The target was the large ribosomal subunit protein bL21 from Beijerinckia indica subsp. indica. The site addressed by the nanobody (VHH) binder comprised several strands and their adjoining loops, with hydrophobic, polar and charged side chains. All structures and binding outcomes reported here were computed, and none was measured.

Target sequence: MFAVIKTGGKQYSVAADDIITVMTLQGEPGDAVTFDSVLMLAGEGEPKIGAPFIAGATVSGEIVEQTRGPKVISFKKRRRQNSKRKRGHRQDLTLVKITGINA

Starting binder sequence: QVQLQESGGGLVQAGGSLRLSCTYSGQTDSIYLMGWFRQAPGKERETVATINFETGRTQYADAVKGRFTISRDNAKDTVYLEMNSLKPEDTAVYYCASVQVDYYGGTQMNWGQGTQVTVSS

Modelled complex:
Amino acid sequence: MFAVIKTGGKQYSVAADDIITVMTLQGEPGDAVTFDSVLMLAGEGEPKIGAPFIAGATVSGEIVEQTRGPKVISFKKRRRQNSKRKRGHRQDLTLVKITGINA
Amino acid sequence: QVQLQESGGGLVQAGGSLRLSCTYSGQTDSIYLMGWFRQAPGKERETVATINFETGRTQYADAVKGRFTISRDNAKDTVYLEMNSLKPEDTAVYYCASVQVDYYGGTQMNWGQGTQVTVSS
């Protein structure tokens, strides 16, 4: 069985025991999370498609790590400063282990 | 809208191999994933294999793992199902399907006409 979920403006196709990297979620490693925006379920029976979401369907996960993505470099030039300053920005991300798909 | 055309079904002996093809056309930029599904007589249609168009990730039903391979050829707008070590229980109508996510976040599923695969003992 797998599901397609939508979170943080992106879609993820997931199965149990998968680890996915999503936009940051509140919580600590070990905390349970629930994804309730399920677009699709597929498995041994007829596939289900949401309109836009499947009512009552959820995907359960557990926070594994709060982390940051690759460094993104941005430049700011200010009129009173004649310096080019590189400031590394990283997106806050959350690693989630998928623990179950609840139809 | 997405249009799907399946080919490659037929009669094959147990232990044999078969390759199904599904050519997709139309508004194909919205395809999020494609897959193969099958329905044996008197049974519900079940998932066989899927391929995610964003990531290339494949998924398989347990009954076909290690025997079937789904793949995509972007140049030919075609998804394949290579079926090896075929068993009589693989006998079914095989359907290609596409899953689209539209601009407004809705999800649509389109189906091919189905192609018969018959595996004789």
């Amino acid at each position: 069985m797998f599901a397609v979920i939508k979170t943080g403006g992106k879609q993820y196709s997931v199965a149990a025991d998968d680890i996915i990297t999503v936009m940051t979620l509140q919580g600590e490693p070990g905390d349970a999370v629930t994804f309730d925006s399920v677009l699709m379920l597929a498995g041994e029976g007829e596939p289900k498609i949401g309109a836009p979401f499947i009512a009552g369907a959820t995907v359960s996960g557990e926070i594994v790590e709060q982390t940051r993505g690759p460094k993104v470099i941005s430049f700011k030039k200010r009129r009173r400063q004649n310096s080019k300053r590189k400031r590394g920005h990283r997106q806050d991300l959350t690693l989630v282990k998928i623990t179950g798909i609840n139809a | 809208q997405v249009q799907l055309q399946e080919s490659g079904g037929g009669l094959v002996q147990a232990g044999g191999s078969l390759r199904l093809s599904c050519t997709y056309s139309g508004q194909t930029d919205s395809i999020y994933l494609m897959g193969w599904f099958r329905q044996a007589p008197g049974k519900e249609r079940e998932t066989v294999a899927t391929i995610n168009f964003e990531t290339g990730r494949t998924q398989y039903a347990d009954a076909v793992k290690g025997r079937f391979t789904i793949s995509r050829d972007n140049a030919k707008d075609t998804v394949y199902l290579e079926m090896n070590s075929l068993k009589p229980e693989d006998t079914a109508v095989y359907y290609c399907a596409s899953v689209q996510v539209d601009y407004y976040g809705g999800t649509q599923m389109n189906w091919g006409q189905g192609t018969q695969v018959t595996v004789s003992s």

Residues were numbered sequentially along each chain, not by an antibody scheme. In the starting model, CDR1 and CDR2 met the target strands around Phe2, Val4, Gln11 and Ser13, CDR3 covered target Met40, Pro47 and Ile49, and the framework lay against the target loop from Gly43 to Pro47. Each step was compared with its parent, the best design up to that point.

Step 1, Thr107Tyr in CDR3, scored far below the parent. The threonine had rested against target Ile49, whereas the variant could not be placed reliably on the target. The phenol ring may have been too large for this position.

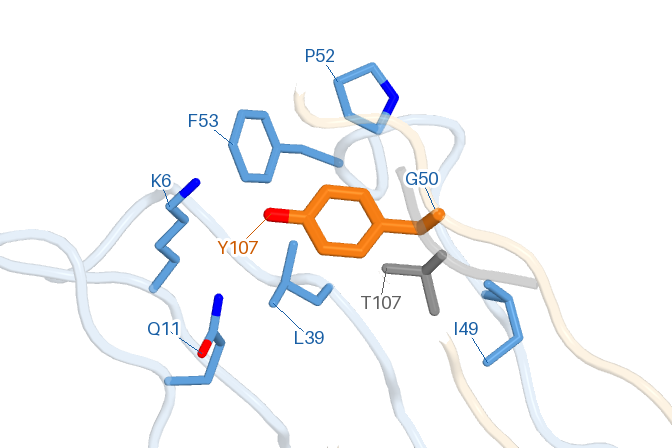
Thr107Tyr, with the old side chain in gray, the new one in orange, and target residues including Leu39, Ile49 and Pro52 in blue. Throughout, dashed lines are the polar contacts of just the one model drawn; some don't hold up in repeat predictions, and the text doesn't count them.

In step 2, Tyr32Ser in CDR1 was predicted to be very harmful. The tyrosine had lain against target Val4 and Gln11 and hydrogen-bonded to the Gln11 backbone. With serine, no dependable binding mode emerged, suggesting that a hydroxyl on a short side chain could not stand in for the ring.

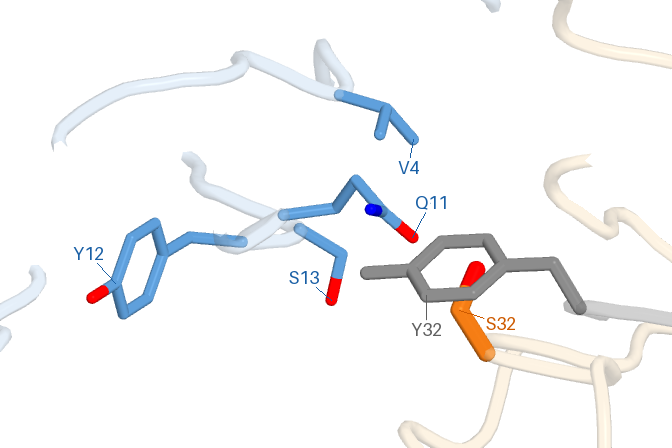
Tyr32Ser with target Val4, Gln11, Tyr12 and Ser13.

Step 3 introduced Gln59Phe in CDR2, and the variant was expected to be a much weaker binder. The glutamine had contacted target Phe2. Although two phenyl rings can pack well together, the modelled complex became uncertain, perhaps because a rigid ring fitted poorly where a flexible, polar side chain had been.

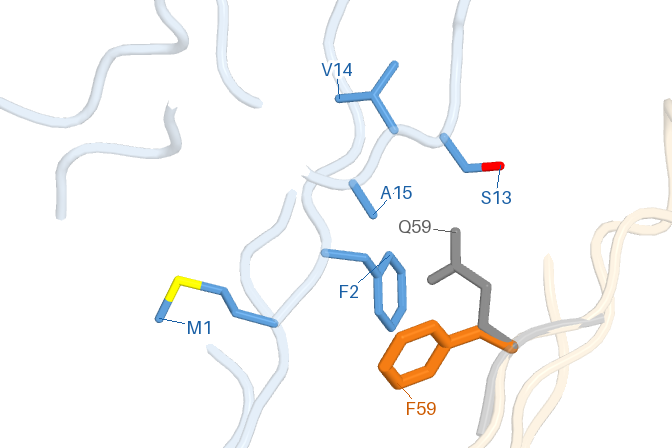
Gln59Phe laid onto the parent's pose, with target Phe2, Ser13 and Ala15.

In step 4, Gln59Glu scored level with the parent and was not kept. Glutamate, similar in shape to glutamine, preserved the contact with target Phe2. It also brought a negative charge close to target Asp18, at no evident net cost.

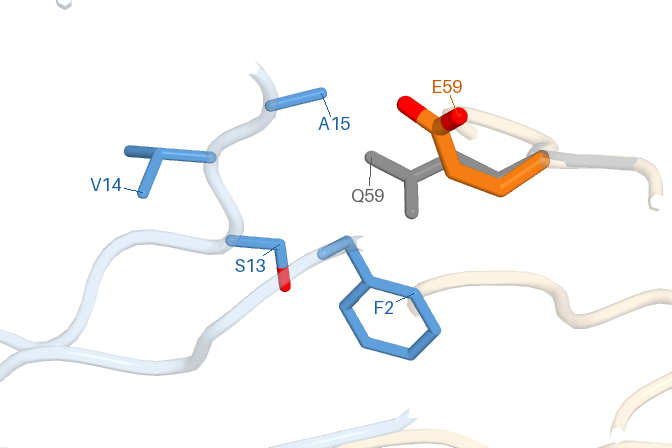
Gln59Glu with target Phe2, Ser13, Val14 and Ala15.

Step 5 combined Gly105Asp and Thr107His in CDR3 and scored far below the parent. Gly105 had only grazed target Lys6, Leu39 and Pro52, while Thr107 had contacted target Ile49. The variant had no trustworthy placement, and this step alone could not assign the loss to either substitution.

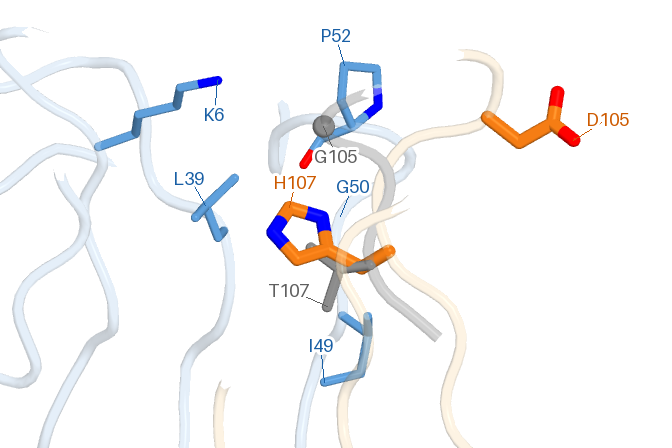
Gly105Asp and Thr107His with target Lys6, Leu39, Ile49 and Pro52.

In step 6, Val99Leu in CDR3 was predicted to be harmless, though no improvement. Both side chains lay against target Met40. Elsewhere, binder Leu33 gained contact with target Phe2, binder Thr107 exchanged target Ile49 for Leu39 and a hydrogen bond to the Gly50 backbone, and binder Arg45 lost its packing against target Glu46. These changes apparently balanced out, and valine was retained.

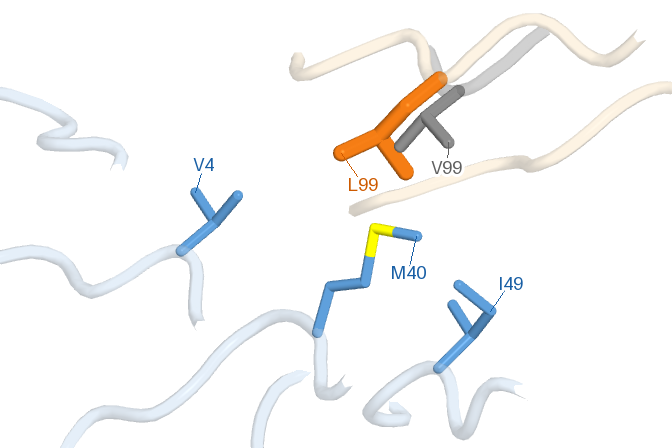
Val99Leu with target Val4, Met40 and Ile49.

Step 7, Gln59Ser in CDR2, was predicted to be very harmful. Glutamine had reached target Phe2, but the serine variant settled into no reliable orientation. Taken with the phenylalanine and glutamate results, this suggested a need for a polar side chain of about glutamine's length.

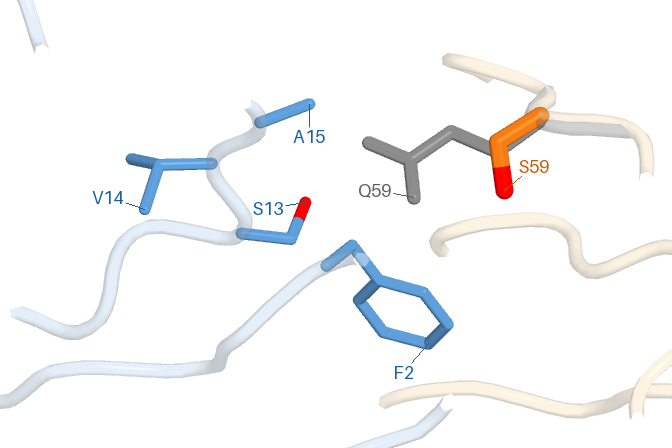
Gln59Ser laid onto the parent's pose, with target Phe2, Ser13 and Ala15.

In step 8, Tyr32Ala in CDR1 scored far below the parent. Alanine removed the ring and hydroxyl that had engaged target Val4 and Gln11, and the complex could not be modelled with confidence. Like serine, it was probably too small to cover this strand surface.

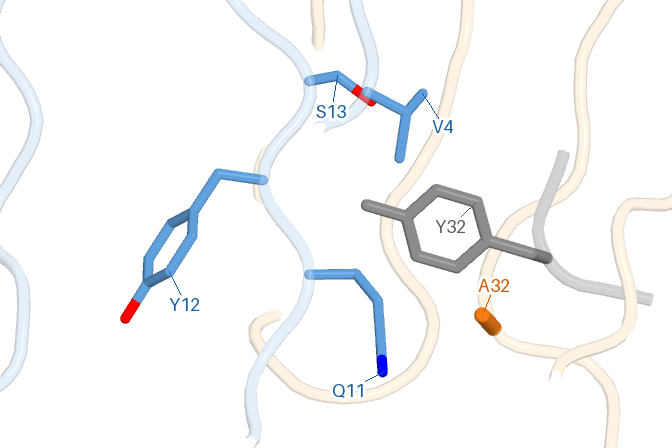
Tyr32Ala with target Val4, Gln11, Tyr12 and Ser13.

Step 9 made Gly105Asp alone, and the variant was expected to be a stronger binder. Where glycine had offered no side chain, aspartate lay against target Lys6 and formed a salt bridge with it, the likely source of the gain. Binder Glu44 also came into contact with target Gly45. This variant became the parent, and its result implicated His107, alone or in combination, in the loss at step 5.

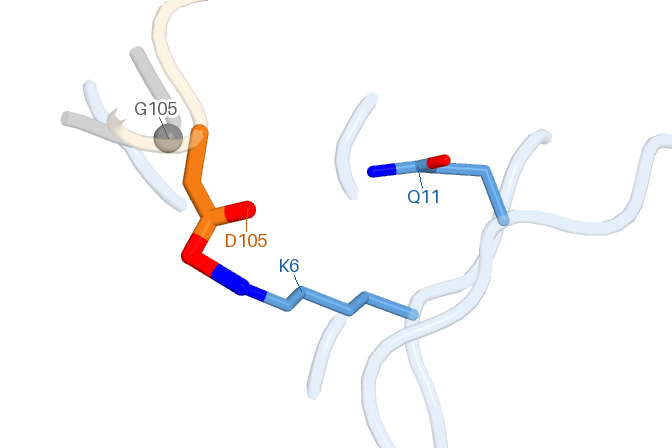
Gly105Asp with target Lys6 and Gln11.

In step 10, Asp105His scored about the same as the parent. The packing and salt bridge with target Lys6 disappeared, and histidine made no consistent target contact. The contacts did not explain this tolerance, which cautioned against crediting the salt bridge alone for step 9. Replacing a flexible glycine may itself have helped the loop. Asp105 was retained.

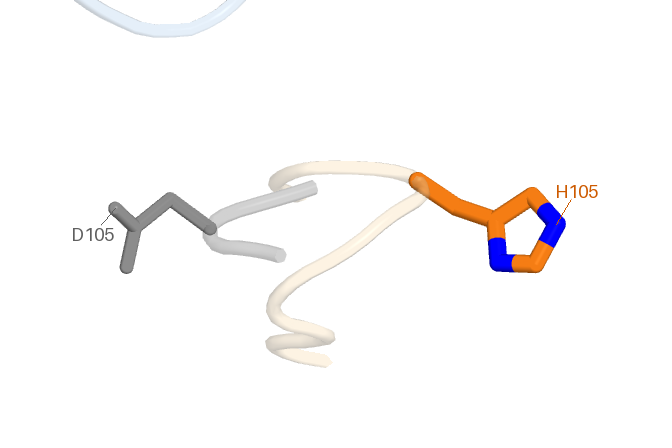
Asp105His, with the parent laid onto the new pose and no target residue close enough to be drawn.

Step 11 paired Thr107Val with Met109Leu in CDR3 and was predicted to be helpful. Valine kept the contact with target Ile49 and added Leu39, while leucine held target Pro47 but gave up methionine's contacts with Met40 and Ile49. Binder Asp105 gained a hydrogen bond to target Gln11 and contact with Leu39, and binder Gln59 left target Phe2 and hydrogen-bonded to Asp18. Exchanging threonine's hydroxyl for a methyl plausibly suited this hydrophobic patch, but neither substitution was tested alone. Both were carried forward.

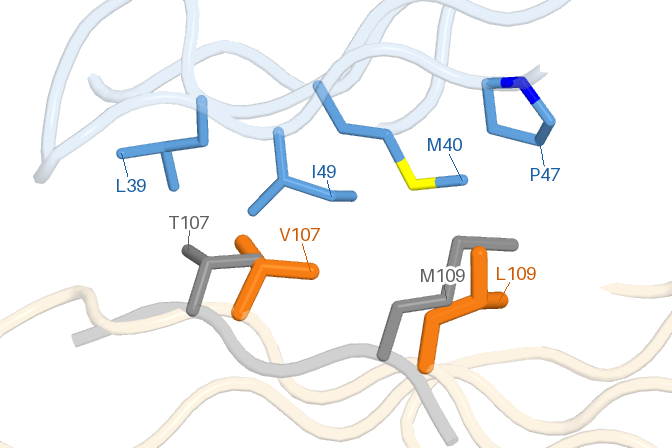
Thr107Val and Met109Leu with target Leu39, Met40, Pro47 and Ile49.

In step 12, Leu33Gly in CDR1 together with Asp105Gln in CDR3 scored far below the parent. Leu33 had contacted target Phe2, and Asp105 had engaged target Lys6, Gln11 and Leu39. The variant yielded no convincing complex. Because position 105 had tolerated histidine, loss of the leucine side chain seemed the likelier cause, although the two effects were not separated.

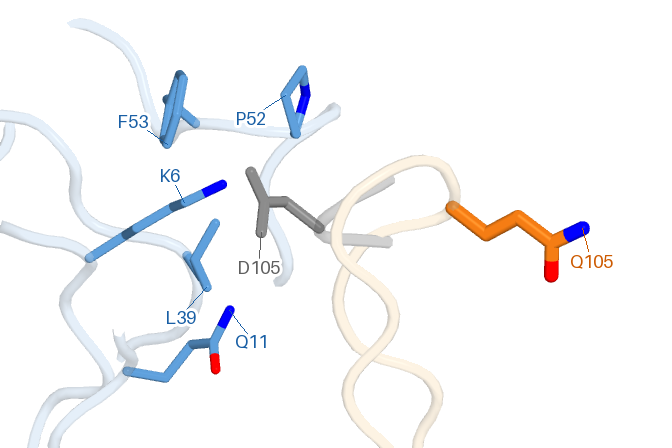
Asp105Gln laid onto the parent's pose, with target Lys6, Gln11, Leu39 and Pro52.

Step 13, Tyr32Phe in CDR1, scored above the parent and was kept. In the parent, tyrosine had packed against target Val4 and Gln11 and hydrogen-bonded to the backbone of Gln11, Tyr12 and Ser13. Phenylalanine lost those bonds but lay against all of these residues. Binder Asp105 also gained contact with target Pro52, and binder Leu109 with target Met40. The ring therefore appeared to be what mattered, and the hydroxyl's bonds may not have repaid the cost of removing it from water.

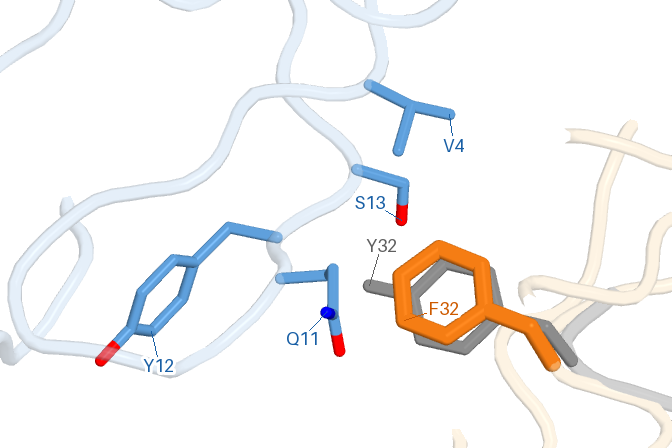
Tyr32Phe with target Val4, Gln11, Tyr12 and Ser13.

In step 14, the Phe32Val variant was expected to be a much weaker binder. Phenylalanine had covered target Val4 and Gln11 to Ser13, whereas valine found no lasting contact. The hydrogen bond from binder Asn52 to target Ser13 was among the other losses. Hydrophobic character without the reach of a ring seemed insufficient.

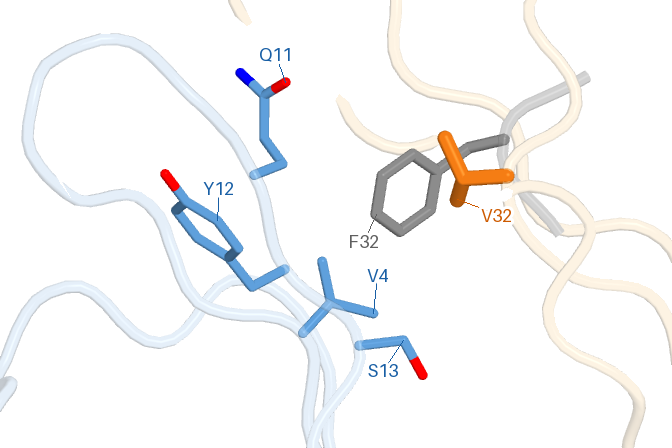
Phe32Val with target Val4, Gln11, Tyr12 and Ser13.

Step 15, Val107Trp in CDR3, was predicted to be very harmful. Tryptophan stayed against target Leu39 but left Ile49 and reached toward Val4 and Gln11. Binder Leu109 picked up target Ile49, but binder Gln59 lost target Ala15 and Asp18, and binder Glu46 lost target Glu44. As suspected for tyrosine and histidine, a bulky ring here probably disturbed the wider fit.

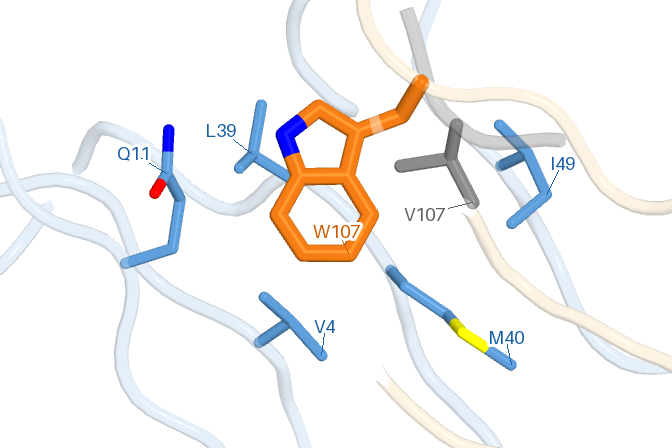
Val107Trp with target Val4, Gln11, Leu39, Met40 and Ile49.

In step 16, Thr50Ser in CDR2 scored above the parent and was carried forward. Serine contacted target Phe2 just as threonine had. Binder Phe37 gained contact with target Ala42, while binder Leu109 lost target Met40. Removing a methyl may have let the framework settle closer, but the contacts gave no clear explanation.

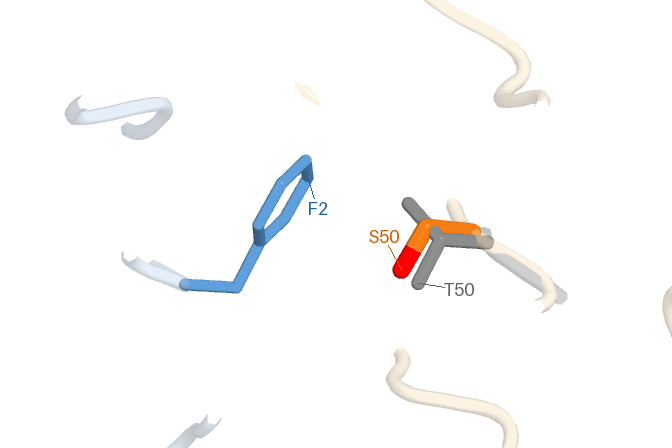
Thr50Ser with target Phe2.

Step 17 combined Phe32His in CDR1 with Val107Asn in CDR3 and scored far below the parent. Histidine kept contact with target Val4 and hydrogen-bonded to Ser13, but lost phenylalanine's packing against Gln11 and Tyr12. Asparagine still touched target Ile49, but exchanged valine's packing against Leu39 and Met40 for hydrogen bonds to the backbone of Leu39, Gly50 and Pro52. The binder shifted, its Thr47 leaving target Phe2 and engaging target Glu44. The new polar bonds apparently did not compensate for lost hydrophobic packing, though neither substitution could be blamed separately.

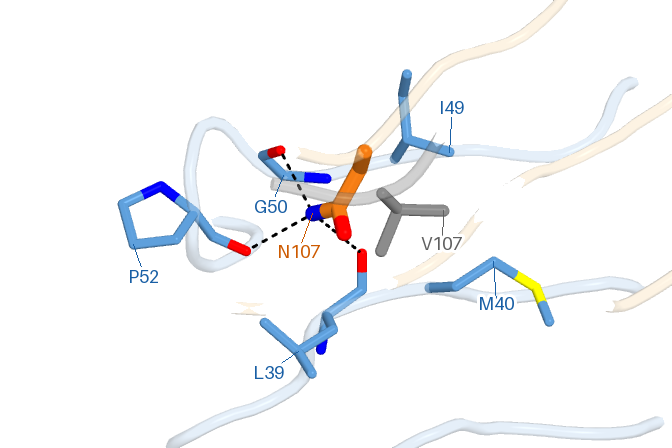
Val107Asn with target Leu39, Met40, Ile49, Gly50 and Pro52.

The best design was that of step 16, carrying Tyr32Phe, Thr50Ser, Gly105Asp, Thr107Val and Met109Leu. It was expected to be a much stronger binder than the starting design, and its interface was modelled with confidence.

Final binder sequence: QVQLQESGGGLVQAGGSLRLSCTYSGQTDSIFLMGWFRQAPGKERETVASINFETGRTQYADAVKGRFTISRDNAKDTVYLEMNSLKPEDTAVYYCASVQVDYYDGVQLNWGQGTQVTVSS

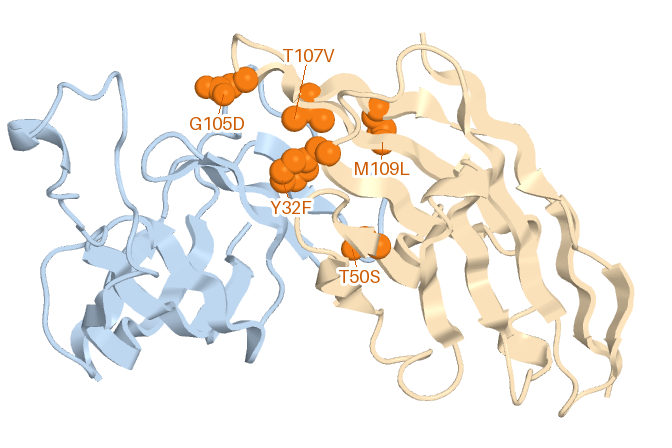
The final complex, with the target in pale blue, the binder in pale orange, and side chains that differ from the start as orange spheres.

Overall, the predictions favored a binder that covered two target surfaces with hydrophobic side chains of suitable size. Binder position 32 called for an aromatic ring, preferably phenylalanine, against target Val4, Gln11 and Tyr12. Position 107 did best with a compact, branched valine against target Leu39, Met40 and Ile49, accompanied by leucine at 109 against target Pro47. Valine and leucine served equally at position 99. Around target Phe2, the best design kept leucine at 33 and did better with serine than threonine at 50.

Among the polar contacts, position 59 was suited to glutamine or glutamate, with glutamine ultimately hydrogen-bonding to target Asp18 and the Ser13 backbone. At position 105, aspartate beside target Lys6 was preferred to glycine, although histidine did about as well. Framework residues Phe37, Glu44 to Thr47 and Trp111 held the target segment from Ala42 to Pro47, but were never varied. The predictions argued against small or non-aromatic residues at 32, bulky rings at 107, and serine or phenylalanine at 59. They also disfavored glycine at 33 paired with glutamine at 105, and making positions 32 and 107 polar together, even where this added hydrogen bonds.